# Reading the interface between a minibinder and an oxidoreductase domain

The target, an oxidoreductase molybdopterin-binding domain-containing protein: MEHSGTAAAPHANDTAQREHELRAQDATISLTGDFQRPLTLTLNQLRAHASVRADPFDLRCFTTNRFIRKVDSYRGVLLKDLIEVAGLRNDRPGDFKRTIFIAVAHDGYAVTFSWHELFNTPIGERVLVAFERGDMPLSIDDGAPLLFSAADILPAPRHVKRLAGIVARVVAP

The starting binder, 67 residues long: MTPEERQAAFVDVMLAAVPDPTYRRMSQFDSGELWTMAYSLDRAGAPIEEIRAAVDRFKEEWERRNG

Folding the sequences together gives this model.
Amino acid sequence: MEHSGTAAAPHANDTAQREHELRAQDATISLTGDFQRPLTLTLNQLRAHASVRADPFDLRCFTTNRFIRKVDSYRGVLLKDLIEVAGLRNDRPGDFKRTIFIAVAHDGYAVTFSWHELFNTPIGERVLVAFERGDMPLSIDDGAPLLFSAADILPAPRHVKRLAGIVARVVAP
Amino acid sequence: MTPEERQAAFVDVMLAAVPDPTYRRMSQFDSGELWTMAYSLDRAGAPIEEIRAAVDRFKEEWERRNG
Repeated sequence: MEHSGTAAAPHANDTAQREHELRAQDATISLTGDFQRPLTLTLNQLRAHASVRADPFDLRCFTTNRFIRKVDSYRGVLLKDLIEVAGLRNDRPGDFKRTIFIAVAHDGYAVTFSWHELFNTPIGERVLVAFERGDMPLSIDDGAPLLFSAADILPAPRHVKRLAGIVARVVAP
Repeated sequence: MTPEERQAAFVDVMLAAVPDPTYRRMSQFDSGELWTMAYSLDRAGAPIEEIRAAVDRFKEEWERRNG
């Protein structure tokens, strides 16, 4: 017989609250740096727009070309669409075309995309920030939010689990 | 509505608009005009649904002229 509900409830609530706080910290994607409108977006907001379905592709080890797994049934938002919403700075003529975007995971793993790659090649139509698989939310334990570039010859290096944000940098030669 | 909630609602309008094939066919000048209009309404405090309708009308008019 439970003598008091407070002991079990306070400990359970503290743990659940800490887990919720961790999820809230992990539940955002920041767009920072040289964007016109730097933004922090929640995964829940982005999931409402997870209407783009990724075409399947094979994930292969970059070094050995060994098959790892098929990436299929993912849905999300194109990276280029997030960038468009945040907007590109163009303080000097052509700045937007000289911009690179750094996709950074929570553990510090980082990869880059150029403006031309995303907006002026077919690659940009297949760079997805995924929030769902099989019509179910993609969990943090499954690597949400997951960024991948399906058109890469070897996609594994730009398969970014636990995406934390995108940093825009106008490159000044 | 807090400023954060309003920003999120405005972003929702644009996240729905940007992937549209009509939007993707716009020149940077035309999409820039759409953004200028949408931001002008947002800064004026227009109801979010009014902004959404204005964005939709802009796309429909563009399609009629250029489709």

The binder's first helix lies along target Leu39, Gln45, His49 and Val85. Its second meets the acidic target residues Asp81 and Glu84, and its third reaches target Arg37, Val85 and Phe96. All structures and outcomes here are computed, not measured. Every swap is in the binder, and each variant is made from, and compared with, the best design so far.

## Around the acidic patch

Binder Leu15 rests on target His49 and Val85, binder Arg24 forms a salt bridge with target Asp81 near Lys80, and binder Gln28 touches target Phe96. What do L15V, R24Q and Q28E do together?

Prediction: They are expected to hurt badly, leaving no reliable placement for the binder. Losing a positive charge and adding a negative one near an acidic surface may be the cause, though valine's shorter reach could also matter.

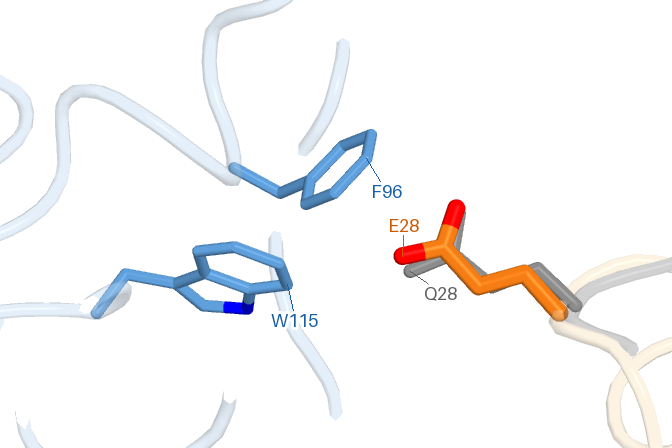
Q28E near target Phe96 and Trp115; in close-ups, old side chains are gray, new ones orange and target residues blue. These views use one predicted model apiece and draw its polar contacts as dashes; some don't hold up in repeat predictions, and the text doesn't count them.

Binder Asp12 hydrogen-bonds to target Gln45 and His49, binder Tyr23 to target Glu84, and binder Arg24 pairs with target Asp81. How do D12E, Y23D and R24M fare?

Prediction: This variant is predicted to bind much worse. Its position is uncertain, but methionine cannot form the salt bridge, and the new aspartate would probably be repelled by the target's acids.

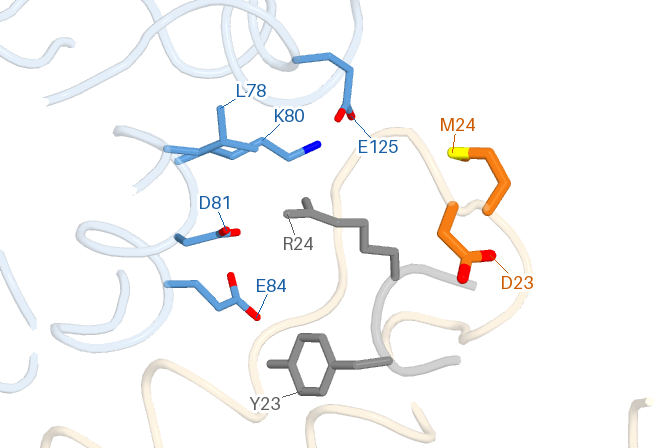
R24M and Y23D with target Lys80, Asp81 and Glu84.

Binder Asp12 and Leu15 both touch target His49, while binder Trp35 leans on target Arg37 and Val85. What follows from D12H, L15D and W35D?

Prediction: The swaps are expected to hurt greatly, and no dependable complex emerges. Burying aspartates where nonpolar side chains sat would mean stripping water from charged groups, a plausible cost.

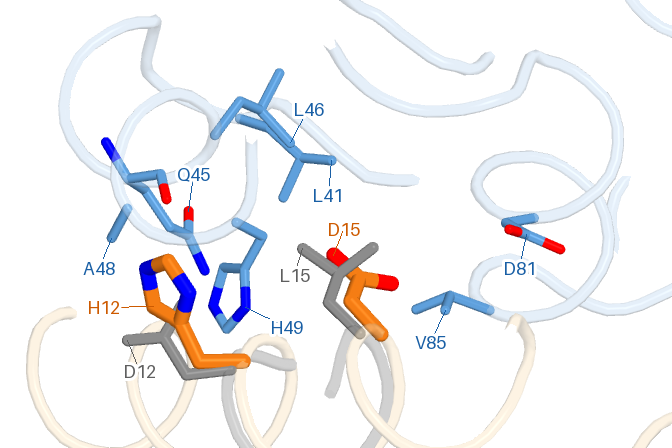
L15D and D12H among target Gln45, Leu46, His49 and Val85.

## The third helix and its neighbors

Binder Gln28 touches target Phe96, binder Gly32 has no consistent partner, and binder Tyr39 hydrogen-bonds to target Arg37. What about Q28H, G32M and Y39I?

Prediction: Modelled binding is much better, and all three swaps are carried forward in a new best design so far. Binder His28 hydrogen-bonds to target Glu84 and Trp115 and touches Phe119. Binder Met32 covers target Leu88 and Phe96, while binder Ile39 lies against target Gln36 and Arg37. Filling unused nonpolar surface probably contributes, but no single swap can claim the gain.

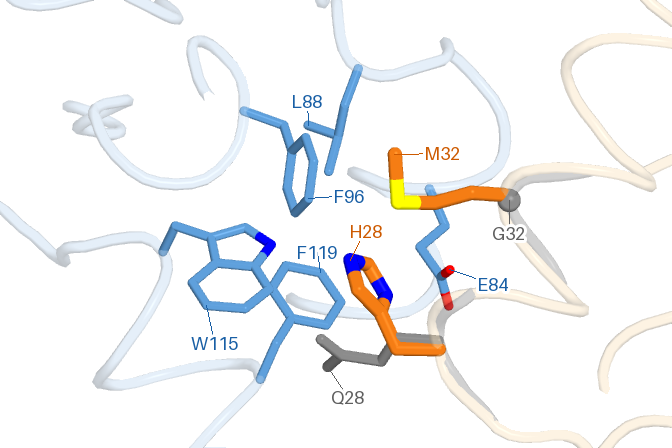
Q28H and G32M with target Glu84, Leu88, Phe96, Trp115 and Phe119.

Binder Arg24 still pairs with target Asp81, binder Phe29 touches target Phe96, and binder Thr36 hydrogen-bonds to target Gln36. How does the design respond to R24D, F29L and T36Q?

Prediction: It is predicted to bind far worse. The binder docks differently, with its Asp24 pairing with target Arg133 and its Leu29 and Gln36 lacking stable partners. Reversing the charge beside target Asp81 may disfavor the original arrangement.

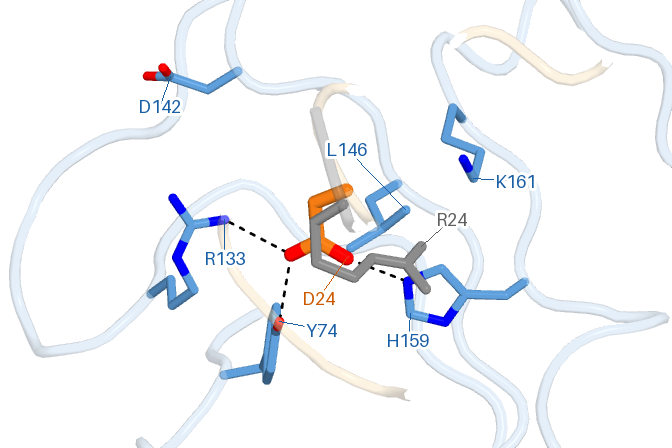
R24D with target Tyr74, Arg133, Leu146 and His159.

Binder His28 hydrogen-bonds to target Glu84 and Trp115, binder Trp35 lies over target Glu84 and Val85, and binder Ile39 meets target Gln36 and Arg37. What happens with H28Q, W35Y and I39D?

Prediction: Expected binding is about the same, and the swaps are not kept. Binder Gln28 touches target Phe96 and Trp115 without the hydrogen bonds. However, binder Tyr35 hydrogen-bonds to the backbone of target Val85 and Ala86, and binder Asp39 forms a salt bridge with target Arg37. Gains and losses may cancel.

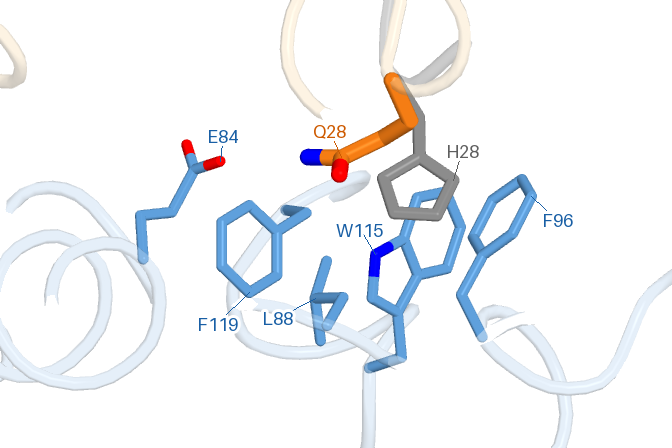
H28Q with target Glu84, Phe96 and Trp115.

## The edge by target Gln36 and Leu39, and beyond

Binder Gln7 rests on target Leu39, and binder Arg43 hydrogen-bonds to the backbone of target Gln36. What do Q7F and R43E bring?

Prediction: The pair is expected to hurt a great deal, with no trustworthy placement. Glutamate cannot donate arginine's hydrogen bond, and phenylalanine may be too bulky here.

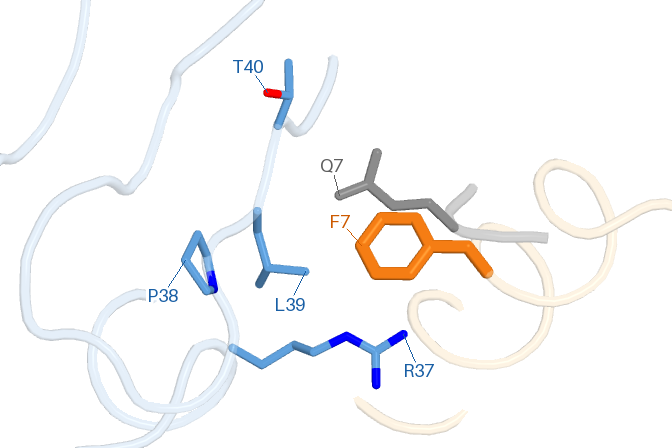
Q7F beside target Arg37, Pro38, Leu39 and Thr40.

Binder Gln7 touches target Leu39, binder Asp12 bonds to target Gln45, and binder His28 to target Glu84 and Trp115. Where do Q7R, D12E and H28Y lead?

Prediction: Binding is predicted to be much worse, and the docking is unresolved. Every swap enlarges a contacting side chain, so crowding is possible, as is repulsion between binder Arg7 and target Arg37.

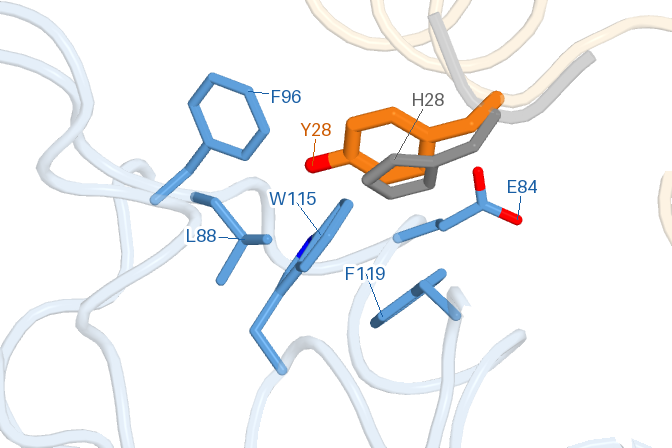
H28Y among target Glu84, Leu88, Phe96, Trp115 and Phe119.

Again binder Gln7 meets target Leu39, and binder Arg43 the backbone of target Gln36. How about Q7A with R43Q?

Prediction: These swaps are expected to hurt. Binder Gln43 preserves the backbone hydrogen bond, whereas binder Ala7 loses target Leu39 and only grazes Arg37. That points toward position 7, although the lost charge at 43 may count too.

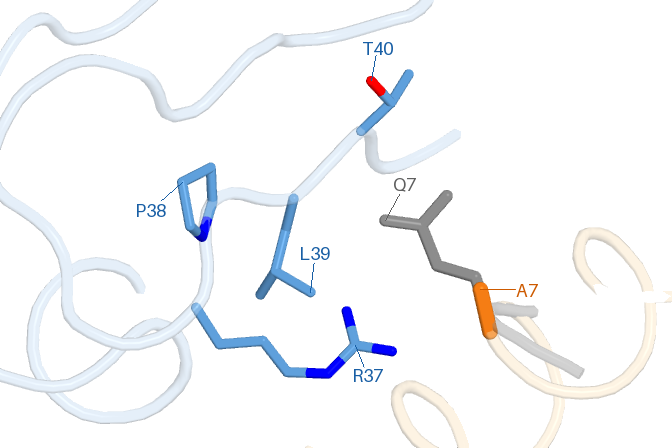
Q7A with target Arg37 and Leu39.

The backbone of binder Ala8 hydrogen-bonds to target Gln45, and binder Pro19, in a loop, brushes target Ser51. What is the effect of A8L and P19D?

Prediction: The variant is predicted to bind far worse, without a credible docking. Leucine might obstruct the close approach to target Gln45, and removing proline could loosen the loop.

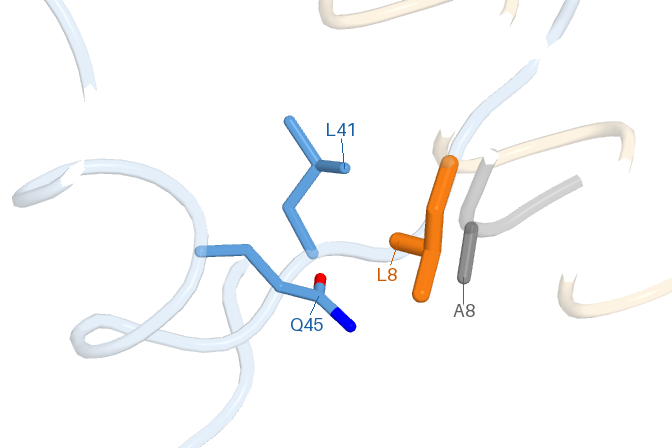
A8L near target Leu41 and Gln45.

Binder Arg24 pairs with target Asp81, and binder Ile39 sits against target Gln36 and Arg37. What comes of R24G and I39E?

Prediction: A large loss of binding is expected. The binder relocates, its Gly24 backbone bonding to target Arg162 and its Glu39 skimming target Leu154, Pro155 and Ala156. An acid at 39 was tolerated in an earlier combination, so the missing arginine is the likelier cause.

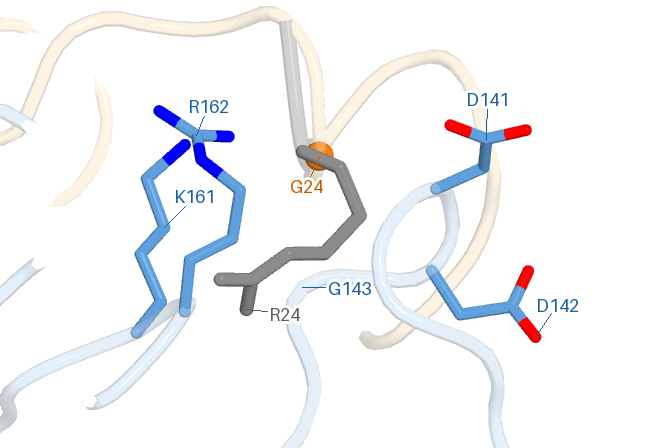
R24G with target Asp142, Lys161 and Arg162.

## Across the central helices

Binder Asp12 hydrogen-bonds to target Gln45, and binder Phe29 touches target Phe96. How do D12Q and F29I compare?

Prediction: They are expected to hurt considerably. Binder Gln12 bonds to the backbone of target Gln45, and binder Ile29 still reaches target Phe96. Binder Ala8, Val11 and Leu15 all lose their earlier interactions with target Gln45, suggesting a less snug first helix, though this hardly explains so large a drop.

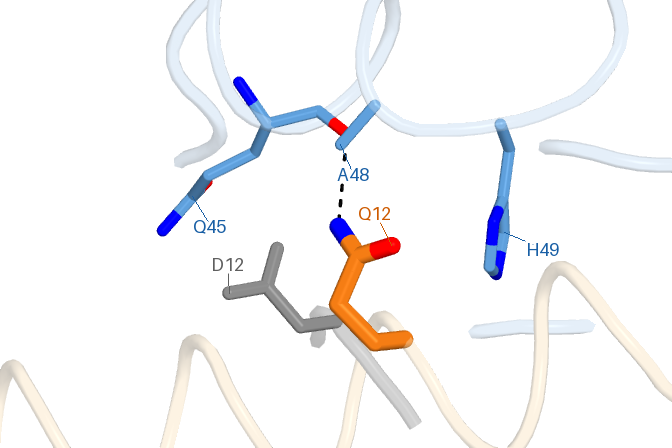
D12Q with target Gln45, Ala48 and His49.

Binder Phe10 touches target Leu39, binder Val18 target Asp81, and binder Trp35 target Glu84 and Val85. What results from F10L, V18A and W35F?

Prediction: This variant is predicted to bind worse. Binder Leu10 meets target Arg37 instead, binder Ala18 stays by target Asp81, and binder Phe35 keeps target Glu84 but loses Val85. Shrinking all three side chains may leave the interface underfilled.

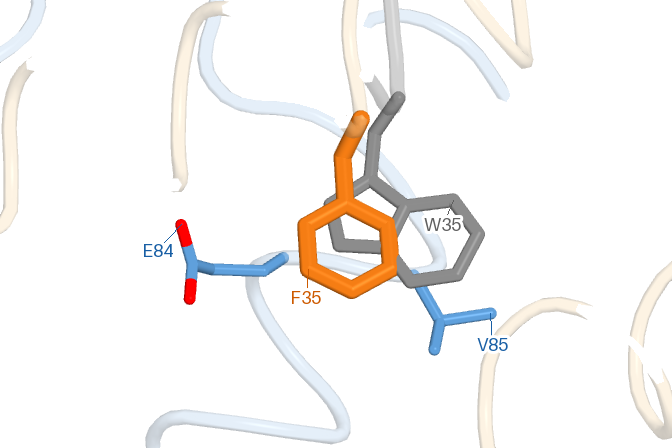
W35F beside target Glu84 and Val85.

Binder Arg24 has its salt bridge to target Asp81, and binder Arg43 its bond to the backbone of target Gln36. What do R24Y and R43Q change?

Prediction: Predicted binding falls sharply, and the binder cannot be placed with confidence. R43Q did less harm alongside Q7A, which casts suspicion on binder Tyr24, unable to supply a positive charge.

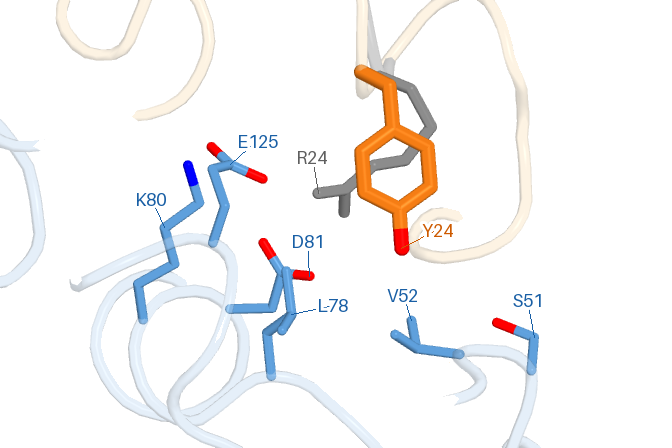
R24Y with target Leu78, Lys80, Asp81 and Glu125.

## The aromatic pocket and the surface beside it

Binder Ala16 grazes target His49, binder His28 sits among target Glu84, Trp115 and Phe119, and binder Met32 covers target Leu88 and Phe96. How do A16H, H28F and M32L turn out?

Prediction: Together they are expected to hurt severely. Binder His16 still only brushes target His49. Binder Phe28 touches target Leu88 and Phe96 but misses Trp115 and Phe119, and binder Leu32 makes only glancing contacts. Branched leucine may lack the reach of methionine.

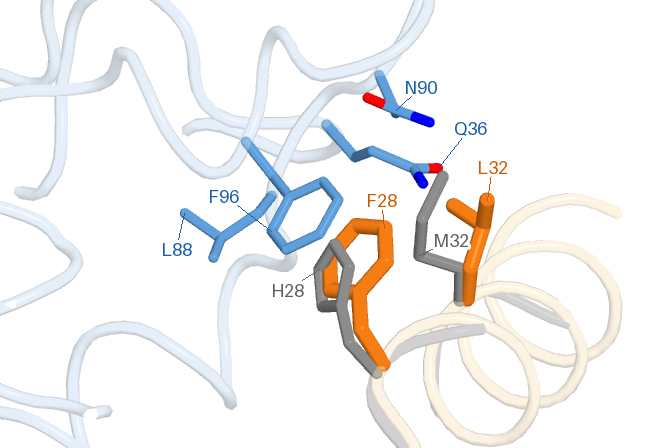
H28F and M32L with target Gln36, Leu88, Asn90 and Phe96.

Binder His28 hydrogen-bonds to target Glu84 and Trp115, and binder Trp35 rests on target Glu84 and Val85. What happens with H28F and W35F?

Prediction: The variant is predicted to bind better and becomes the best design so far, keeping both swaps. Binder Phe28 nestles among target Glu84, Leu88, Phe96, Trp115 and Phe119, while binder Phe35 retains the tryptophan's partners. Binder Gln7 and Tyr23 gain hydrogen bonds to target Arg37 and Asp81, respectively. A fuller pocket probably outweighs the histidine's lost bonds. Both swaps appeared earlier in poorer variants, so their companions evidently matter.

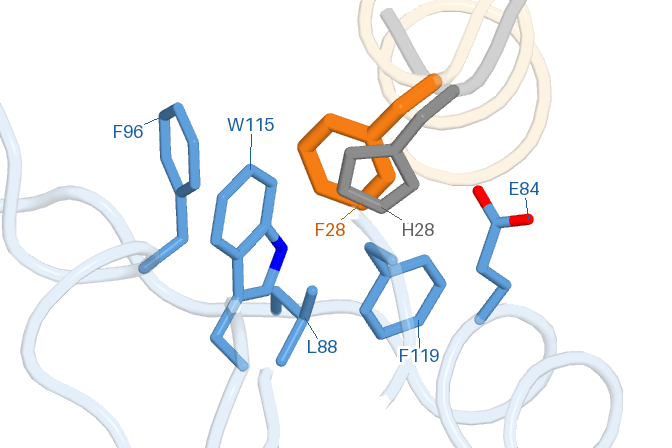
H28F among target Glu84, Leu88, Phe96, Trp115 and Phe119.

Binder Leu15 fits against target Gln45, Leu46 and His49, and binder Tyr23 hydrogen-bonds to target Asp81 and Glu84. What do L15A and Y23F do?

Prediction: Much worse binding is expected, with no convincing complex. Alanine would leave a gap, and phenylalanine lacks the hydroxyl that bonds to the acids. Either could be responsible.

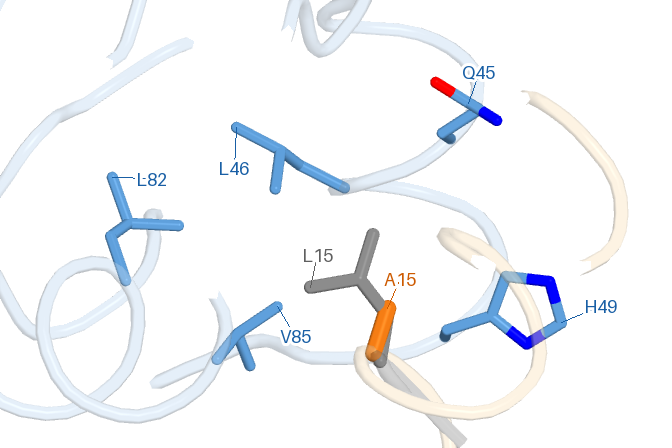
L15A with target Gln45, Leu46, His49 and Val85.

Binder Val18 touches target Ala50 and Asp81, and binder Phe35 target Glu84 and Val85. How do V18K and F35K fare?

Prediction: The lysines are expected to hurt. Binder Lys18 forms salt bridges with target Asp81 and Glu125 but approaches the like-charged Lys80, and binder Lys35 loses target Val85. The binder shifts, and its Val11 leaves target Leu39. The new charge pairs apparently fail to repay the lost packing.

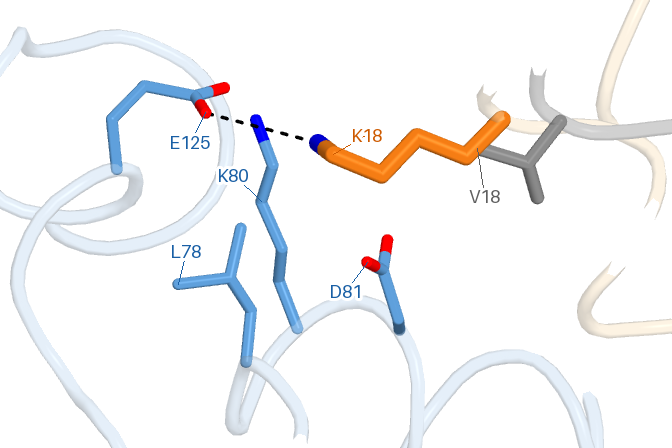
V18K with target Lys80, Asp81 and Glu125.

## What this target wants

The best design overall carries Q28F, G32M, W35F and Y39I. It is predicted to bind far better than the start, with a confidently modelled interface.

Its sequence: MTPEERQAAFVDVMLAAVPDPTYRRMSFFDSMELFTMAISLDRAGAPIEEIRAAVDRFKEEWERRNG

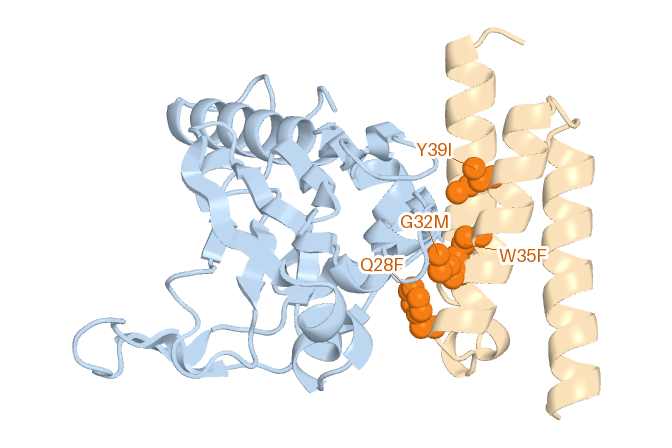
The whole final complex, with the target pale blue, the binder pale orange and side chains that differ from the start as orange spheres.

Because the swaps came in groups, the preferences at individual positions are inferences. On the third helix, the predictions favor phenylalanine at binder position 28, in the pocket lined by target Leu88, Phe96, Trp115 and Phe119, with methionine beside it at 32. Position 35 suits an aromatic ring over target Glu84 and Val85. Position 39 appears more forgiving, accepting isoleucine or, in one combination, aspartate by target Arg37.

At the target's Asp81 and Glu84, the predictions favor binder Arg24 for its charge and Tyr23 for its hydroxyl. Every variant replacing Arg24 is predicted to bind far worse. Along the first helix, they favor keeping binder Gln7 by target Leu39, small Ala8 and short, polar Asp12 by target Gln45, and nonpolar Val11, Leu15 and Val18 for close packing.

The predictions argue against adding acids near the target's acidic patch, shrinking well-fitted nonpolar side chains, enlarging those close to target Gln45, and trading nonpolar contact for charge merely to gain a salt bridge.